A tryptophan stood out from a largely hydrophobic helix of the target, a DUF3301 domain-containing protein from Microbulbifer. That helix formed part of the site, and neighboring strands and loops, bearing a methionine and several acidic residues, formed the rest. The binder was an 87-residue minibinder. Every structure here was computed, and every statement about binding comes from a prediction rather than a measurement.

Target sequence: MYYSLGDLIWIFLLALPAWYFWAGMAAKDRVRKIVKDHCMKTGVQLLDDTVMLDRTRIKRDRHGQLRIQRRYEFEFTSTGERRYEGFAVLHGQRITQIQLSPFHLD

Starting binder sequence: EMEKIYERMKKIMKEIVAEKGGERAEKIEKRAEAIMEFIYLFFKEMERRVERRRLSRRMRRLAKRNLLEHMEIFLIFALLPVIILLA

A model of the two together, with the target as the first chain:
């Protein structure tokens, strides 16, 4: 036999974490777009590729339904010289809170 | 950090293979080692890309932590076939 069932086992088991890794990248890209839009409306610039998942919790939303709450951290700039931190809280598929650290307009 | 976890997983793999021994175990060891090395080099390259980004130390730490966790998962899934095929 030129290949064995071992080859299939290797492929199958490695495909699962590969899919998980890829799916995580896709989810981050979606959140990044939402946060970027909010930063533009606020008058600051989101630094690309700084949106990172910090934690996940299960909490009731405003309507009393249990939803997964995800907290993402990001960095932004107002003048390009200094980086400031912010966070976004995603409750289900809705952003419930976006906070920006105090920043300077100099 | 990545290197420490990689070396630990490789040591575990070699211990499992050494317990069984034989030509079949040697073939599985060679394949597993190649796969584990590829996984390590891939995530090490991703870590280098994180180092080149203009990130704060906090964000860099979070990114590296996430990469380390993913690499660990891949290495665990690489060890499972070794255990299964030698059972």
């Amino acid at each position: 036999m030129y290949y064995s069932l071992g080859d299939l086992i290797w492929i199958f088991l490695l495909a699962l974490p590969a899919w998980y890794f890829w799916a995580g990248m896709a989810a981050k890209d979606r959140v990044r777009k939402i946060v970027k839009d909010h930063c533009m409306k606020t008058g600051v610039q989101l630094l690309d590729d700084t949106v990172m998942l910090d934690r996940t919790r299960i909490k009731r939303d405003r309507h009393g339904q249990l939803r997964i709450q995800r907290r993402y951290e990001f960095e932004f700039t107002s003048t390009g010289e200094r980086r400031y931190e912010g966070f976004a809280v995603l409750h289900g598929q809705r952003i419930t809170q976006i906070q920006l650290s105090p920043f300077h307009l100099d | 950090e990545m290197e420490k976890i990689y070396e630990r997983m490789k040591k575990i793999m070699k211990e499992i293979v050494a317990e069984k021994g034989g030509e079949r175990a040697e073939k599985i060891e060679k394949r597993a080692e190649a796969i584990m090395e590829f996984i390590y080099l891939f995530f090490k390259e991703m870590e280098r890309r994180v180092e080149r980004r203009r990130l704060s130390r906090r964000m860099r730490r979070l990114a590296k932590r996430n990469l380390l966790e993913h690499m660990e998962i891949f290495l665990i899934f690489a060890l499972l076939p070794v255990i299964i095929l030698l059972a």

At the start, the binder surrounded target Trp10 with Arg31, Ala32 and Ile35 from its second helix and Pro81 and Val82 from its third. Binder Phe74 and Phe77 lay farther along the target helix, while Met59 rested against the strands.

The first variant, R54G+R58K+N66D+H70N, was a better predicted binder than the starting design. In the binder's third helix, Arg58 had formed a salt bridge with target Glu73, whereas Lys58 paired with both Glu73 and Glu85, a good setting for a positive charge. Asn70 kept the contact His70 had made with target Phe21 but gave up Tyr20, which binder Ile73 picked up. Gly54, in the loop, lost a marginal contact with target Arg83, and position 66 still only grazed target Leu53. The added salt bridge may have helped, but no mutation was tested alone. All four were carried forward in the running best.

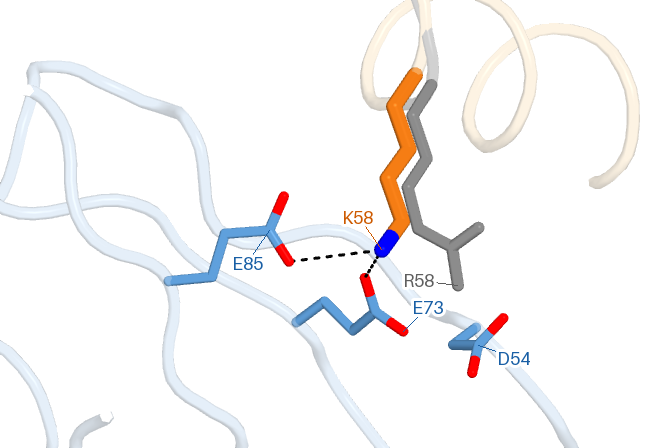
R58K is shown near target Asp54, Glu73 and Glu85, with the old side chain in gray, the new one in orange and target residues in blue. The close-ups each come from a single predicted structure, whose polar contacts are dashed; the text counts only contacts that most of the models share.

With M59R, predicted affinity decreased sharply. Binder Met59 had nestled among target Thr50, Met52, Glu73, Phe74 and Glu75, and with arginine there the binder could not be placed reliably. The nearby glutamates might seem to invite a positive charge, but this spot probably needed a flexible, nonpolar side chain that could be buried cheaply.

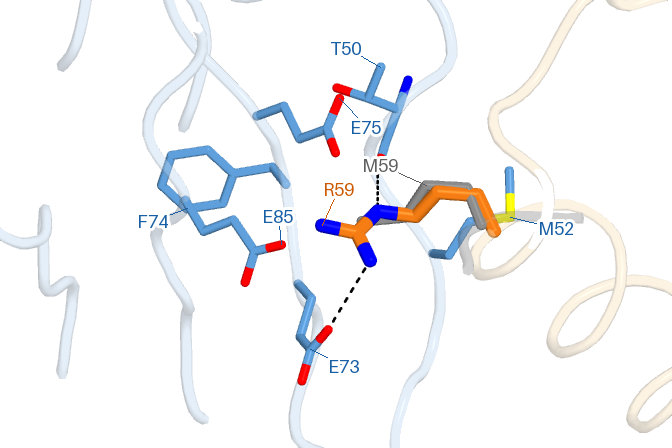
M59R is shown with target Thr50, Met52, Glu73, Phe74, Glu75 and Glu85.

R53N+F77Y was predicted to bind much more weakly than the running best. In the binder's loop, Arg53 had made a salt bridge with target Asp49, while Asn53 found no lasting partner. Tyr77 covered the same target residues as Phe77, namely Leu13, Leu16 and Pro17, but brought a hydroxyl to a nonpolar patch. Elsewhere, binder Met46 gained target Phe21, while binder Leu55, Arg65 and Ile73 lost contacts. Either mutation could have been responsible.

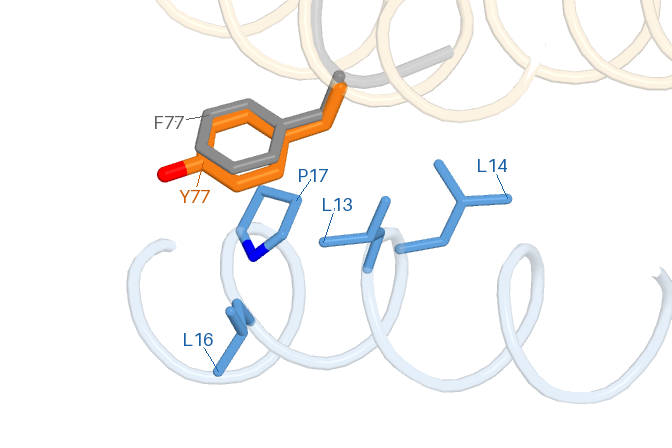
F77Y is shown against target Leu13, Leu14, Leu16 and Pro17.

The predicted effect of I35F+L62K+F74R+F77L was strongly negative. All four original binder residues had touched the target: Ile35 at Trp10 and Leu14, Leu62 at Met52 and Asp54, Phe74 at Pro17, Ala18 and Phe21, and Phe77 at Leu13, Leu16 and Pro17. The variant gave no trustworthy model of the complex. Placing a charge on the hydrophobic helix through Arg74 was one plausible cause.

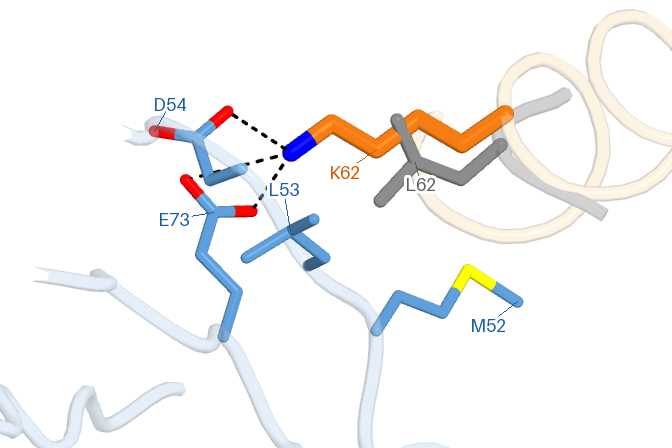
L62K is shown beside target Met52, Leu53, Asp54 and Glu73.

P81A+L85Q increased predicted affinity. Near the end of the binder's third helix, Pro81 had touched target Ile9, Trp10 and Leu13, whereas Ala81 touched only Trp10. Gln85 added target Ile9 to the Gly6 and Trp10 contacts of Leu85. Binder Ala78 also reached Trp10 and Ile84 reached Ile9, although Ile35 lost target Leu14. Proline interrupts helical hydrogen bonding, so its removal may have let this segment settle against the target. The two mutations entered the running best together.

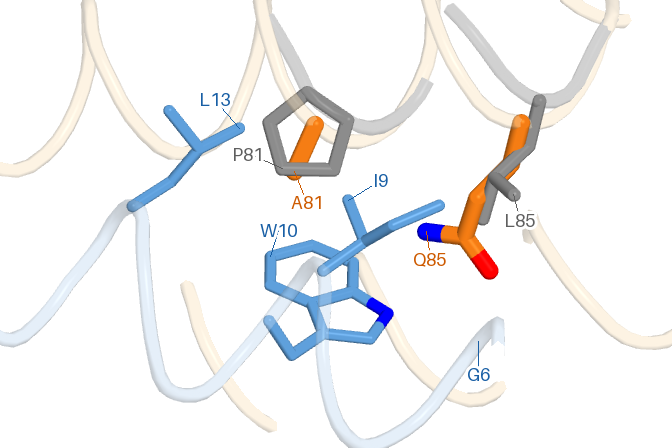
L85Q and P81A are shown with target Gly6, Ile9, Trp10 and Leu13.

R65T gave a poorer predicted binder. From the binder's third helix, Arg65 had held target Asp54 through a salt bridge and a hydrogen bond to its backbone. Threonine, short and neutral, made neither, and new packing of binder Leu62 against Asp54 apparently did not compensate.

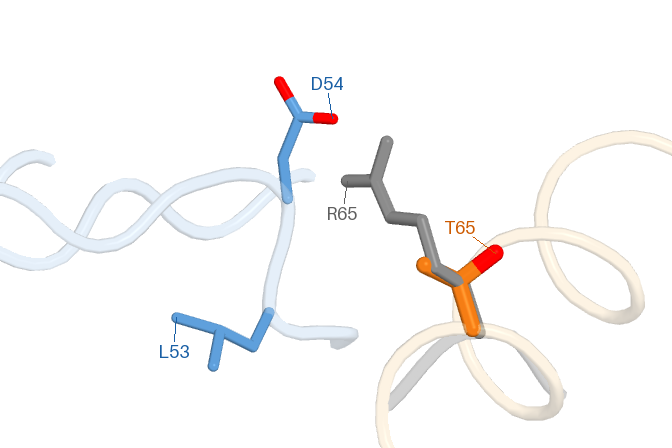
R65T is shown near target Leu53 and Asp54.

E1S was predicted to be advantageous and joined the running best. Neither glutamate nor serine at the binder's N-terminus made a persistent contact with the target, so the contacts did not explain the gain.

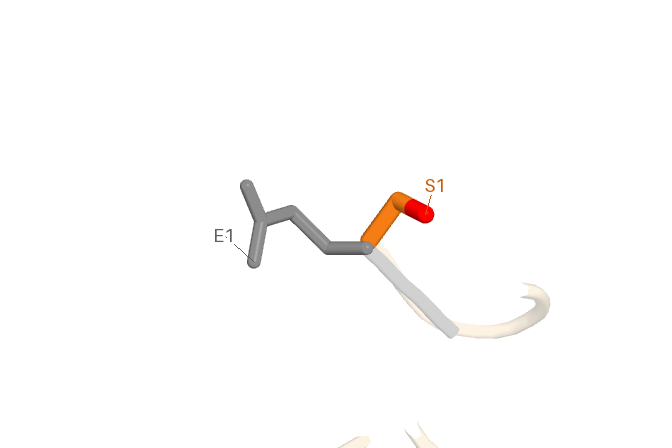
E1S is shown, with no target residue near enough to draw.

L55R+L62I was predicted to be very damaging. Binder Leu55, in the loop, had rested on target Met52. Arg55 kept that contact and added a hydrogen bond to the backbone of target Asp49. However, the beta-branched Ile62 lay against target Asp54 instead of Met52 and Glu73, and binder Met59 lost Met52 as well. Poorer hydrophobic cover of that methionine may have outweighed the new bond.

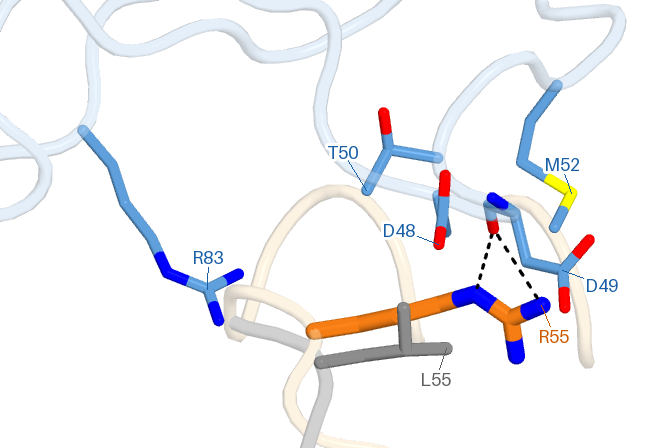
L55R is shown with target Asp48, Asp49, Thr50, Met52 and Arg83.

D66L caused a large decrease in predicted affinity. Binder Asp66 had only brushed target Leu53, and leucine packed against it properly, which would ordinarily look favorable. Farther along the same helix, however, binder Ile73 lost target Pro17. The new packing may have displaced the helix, though the contacts hardly accounted for so large an effect.

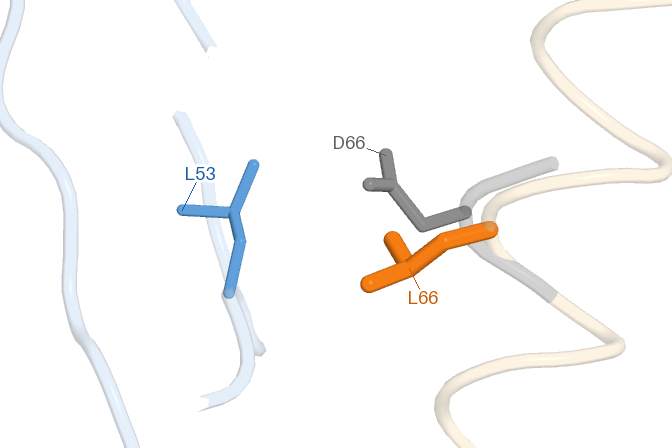
D66L is shown next to target Leu53.

I35L+L55H+M59H+A78W was a far poorer predicted binder. Binder positions 35 and 78 stayed on target Trp10, and Gln85 gained contact with it. His55 and His59 formed hydrogen bonds to the target backbone at Asp48 and Thr50, respectively. In exchange, position 55 left target Met52, position 59 left target Glu73 and Phe74, and the binder's own Phe74 left target Phe21. Polar bonds again seemed a poor substitute for packing, although no single mutation could be blamed.

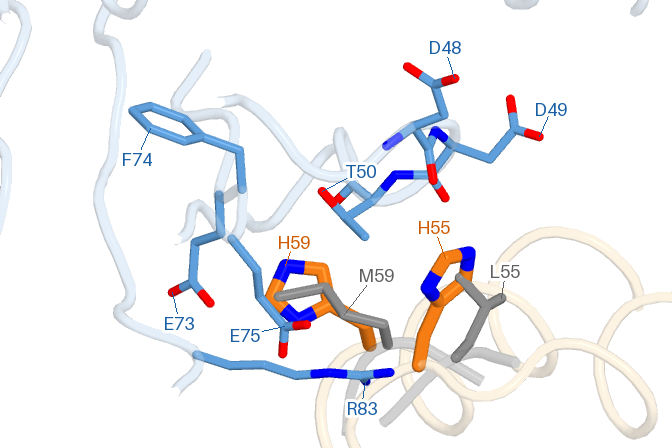
M59H and L55H are shown among target Asp48, Asp49, Thr50, Glu73, Phe74, Glu75 and Arg83.

For K58R+L62R+D66N+N70Y, the predicted effect was strongly negative. Binder Arg58 retained the lysine's salt bridges. Arg62 exchanged the leucine's packing on target Met52 for salt bridges with Asp54 and Glu73, while binder Arg65 lost its own bridge to Asp54. Asn66 hydrogen-bonded to the backbone of target Leu53 and Tyr70 added target Tyr20, but binder Ile73 lost Pro17. Arg62 may have competed with Arg65 while leaving Met52 less covered.

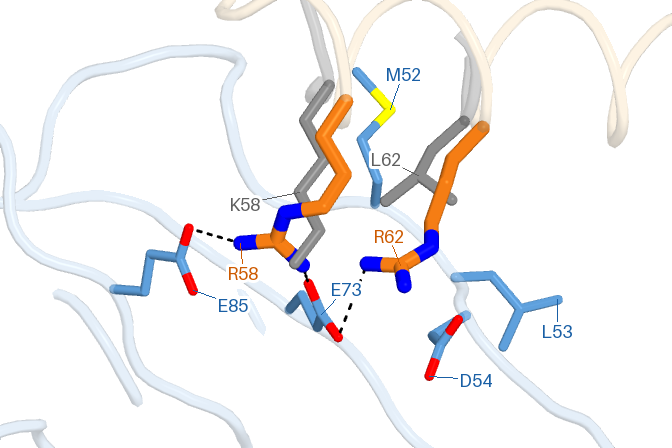
L62R and K58R are shown with target Met52, Leu53, Asp54, Glu73 and Glu85.

F38S was predicted to be tolerated, with about the same result as the running best, and was not kept. Neither side chain at this position in the binder's second helix engaged the target steadily, which probably explained why the ring was dispensable.

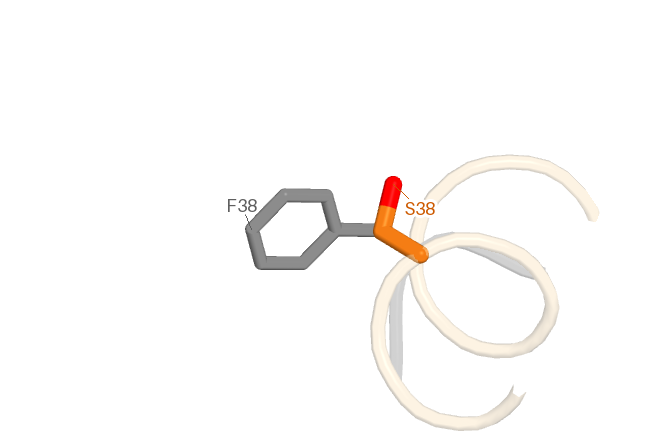
F38S is shown, with no target residue within drawing range.

E19A+R53K left predicted affinity essentially unchanged and was not adopted. Position 19, in the binder's first helix, had no stable target contact before or after. In the loop, Arg53 by now only skimmed target Asp49, so Lys53 gave up little in losing that contact.

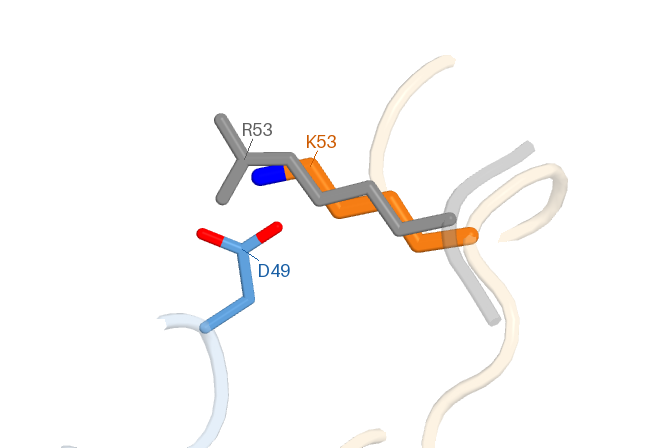
R53K is shown near target Asp49.

The predicted effect of L68E+I73L was neutral, and the running best stood. Binder position 68 had no regular target partner as either leucine or glutamate. Leu73 lay on target Pro17 and Tyr20 just as Ile73 had, consistent with an exchange between similar aliphatic side chains.

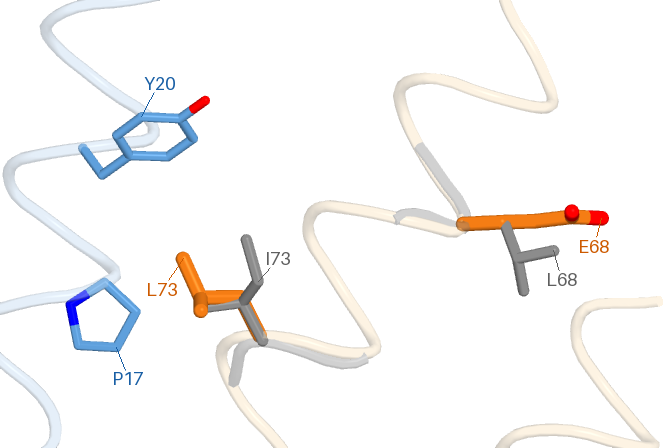
I73L and L68E are shown with target Pro17 and Tyr20.

F43Y+A63M+R65Y+N70F was predicted to bind far more weakly. Binder Tyr43 lost the contact Phe43 had made with target Phe21, and Tyr65 lost the arginine's bonds to target Asp54. Met63 stayed on target Met52, but binder Leu55 and Leu62 came off it, perhaps crowded out by their larger neighbor. Phe70 added target Tyr20, while binder Phe42 lost Phe21. The loss at Asp54 echoed R65T, but the other changes could also have contributed.

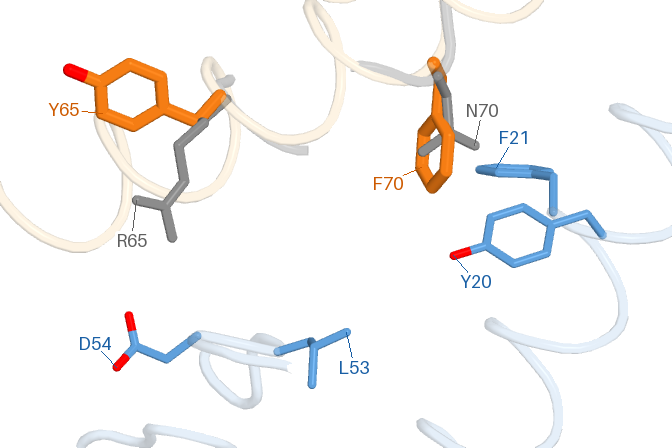
N70F and R65Y are shown with target Tyr20, Phe21, Leu53 and Asp54.

R53K+L80V was about as good a predicted binder as the running best and was not carried forward. Both binder positions sat at the fringe of the interface. Before and after, residue 53 made only glancing contact with target Asp49, as did residue 80 with target Leu13. Binder Gln85 gained target Trp10 without evident benefit.

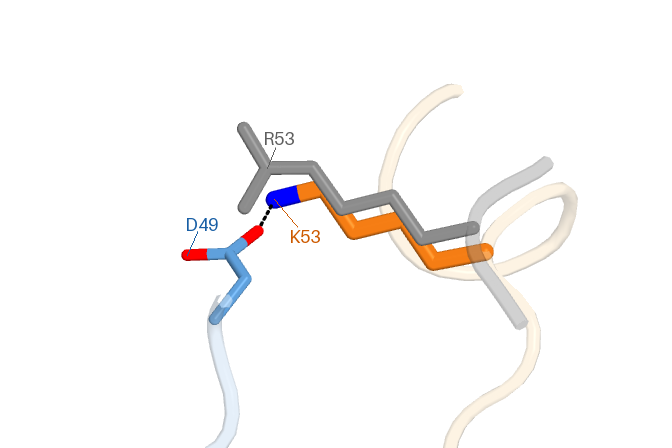
R53K is shown alongside target Asp49.

With R31E+I35V+I39V+N70Q, predicted affinity stayed about level, and the running best was retained. Binder Arg31 had formed a salt bridge with target Asp7. Glu31 put a like charge beside that aspartate, but still lay against target Trp10 and now hydrogen-bonded to it. Val35 added target Leu14, Gln70 added target Tyr20, and position 39 remained out of steady contact. These gains may have offset the repulsion, or the salt bridge may have been worth little.

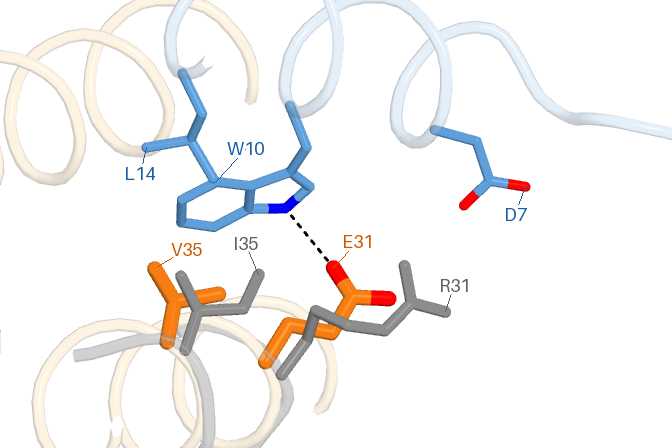
R31E and I35V are shown with target Asp7, Trp10 and Leu14.

I73A+F77W was predicted to be tolerated, without a gain, and was not kept. Binder Ala73 gave up the isoleucine's contact with target Tyr20 and scarcely reached Pro17, while Trp77 covered target Leu13, Leu16 and Pro17 as Phe77 had. Position 77 thus appeared to have room for a larger ring, at least with a small neighbor at 73.

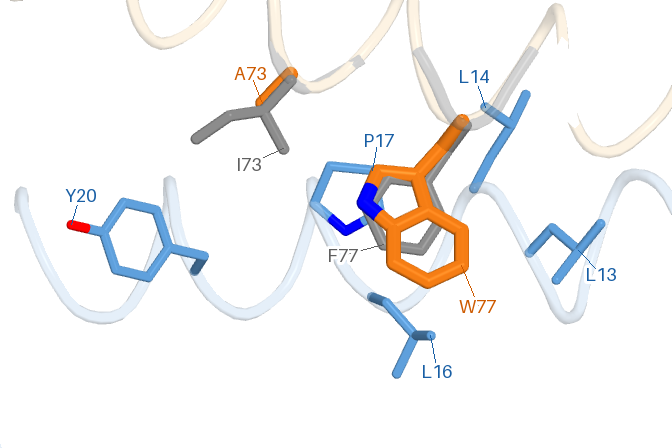
F77W and I73A are shown against target Leu13, Leu14, Leu16, Pro17 and Tyr20.

L55W+A81L greatly decreased predicted affinity. Binder Trp55 extended beyond target Met52 to Asp48 and Thr50, and Leu81 beyond target Trp10 to Ile9, Leu13 and Leu14. Binder Gln85 left Ile9 and hydrogen-bonded to Trp10. The broader contacts did not explain the decline, though the added bulk may have disturbed an already close fit.

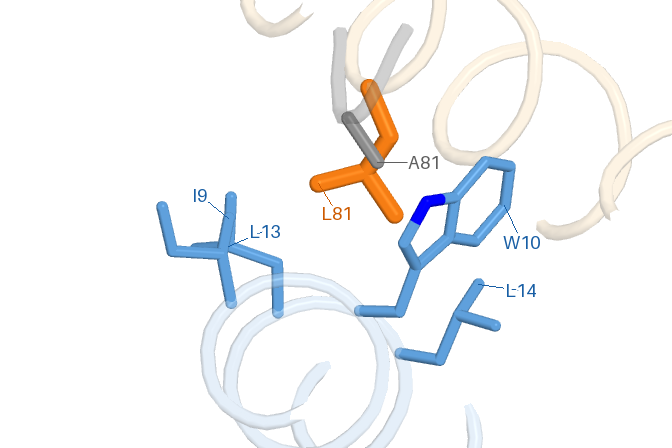
A81L is shown with target Ile9, Trp10, Leu13 and Leu14.

The best design overall carried E1S+R54G+R58K+N66D+H70N+P81A+L85Q. It was a far better predicted binder than the start, and its interface was modelled with confidence.

Final binder sequence: SMEKIYERMKKIMKEIVAEKGGERAEKIEKRAEAIMEFIYLFFKEMERRVERRGLSRKMRRLAKRDLLENMEIFLIFALLAVIIQLA

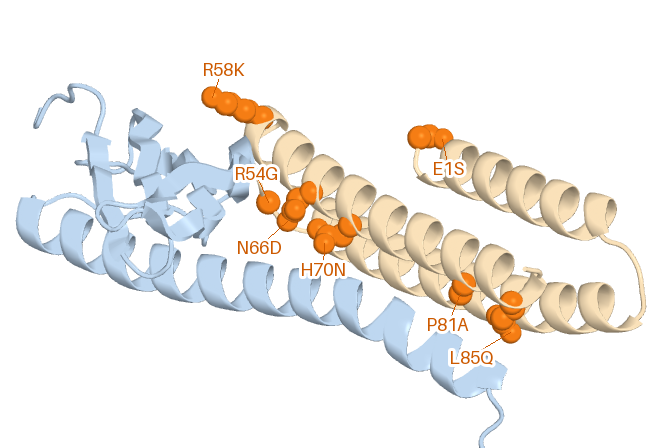
The whole final complex is shown with the target in pale blue, the binder in pale orange and the side chains that differ from the start as orange spheres.

On the target's strands, the predictions favored a hydrophobic center with positive charges around it. Binder Met59, whose replacement by arginine alone was very damaging, covered target Met52 together with Leu55, Leu62 and a small Ala63. At the rim, Lys58 paired with target Glu73 and Glu85, Arg65 held target Asp54, and aspartate was preferred to leucine at binder position 66.

Along the target's helix, the favored design placed aromatic rings at binder positions 42, 43, 74 and 77 over the surface from Leu13 to Phe21, with a polar amide at 70. It enclosed target Trp10 with Arg31, Ala32, Ile35, Ala78, Ala81 and Val82, and met target Ile9 with Ile84 and Gln85. The predictions generally went against variants that put charged, polar or bulkier residues around target Met52, removed Arg65, made position 74 charged, or put large side chains at 70, 78 or 81, although most of that evidence came from combined mutations. Added hydrogen bonds and salt bridges did not rescue predicted affinity when the packing around Met52 was lost.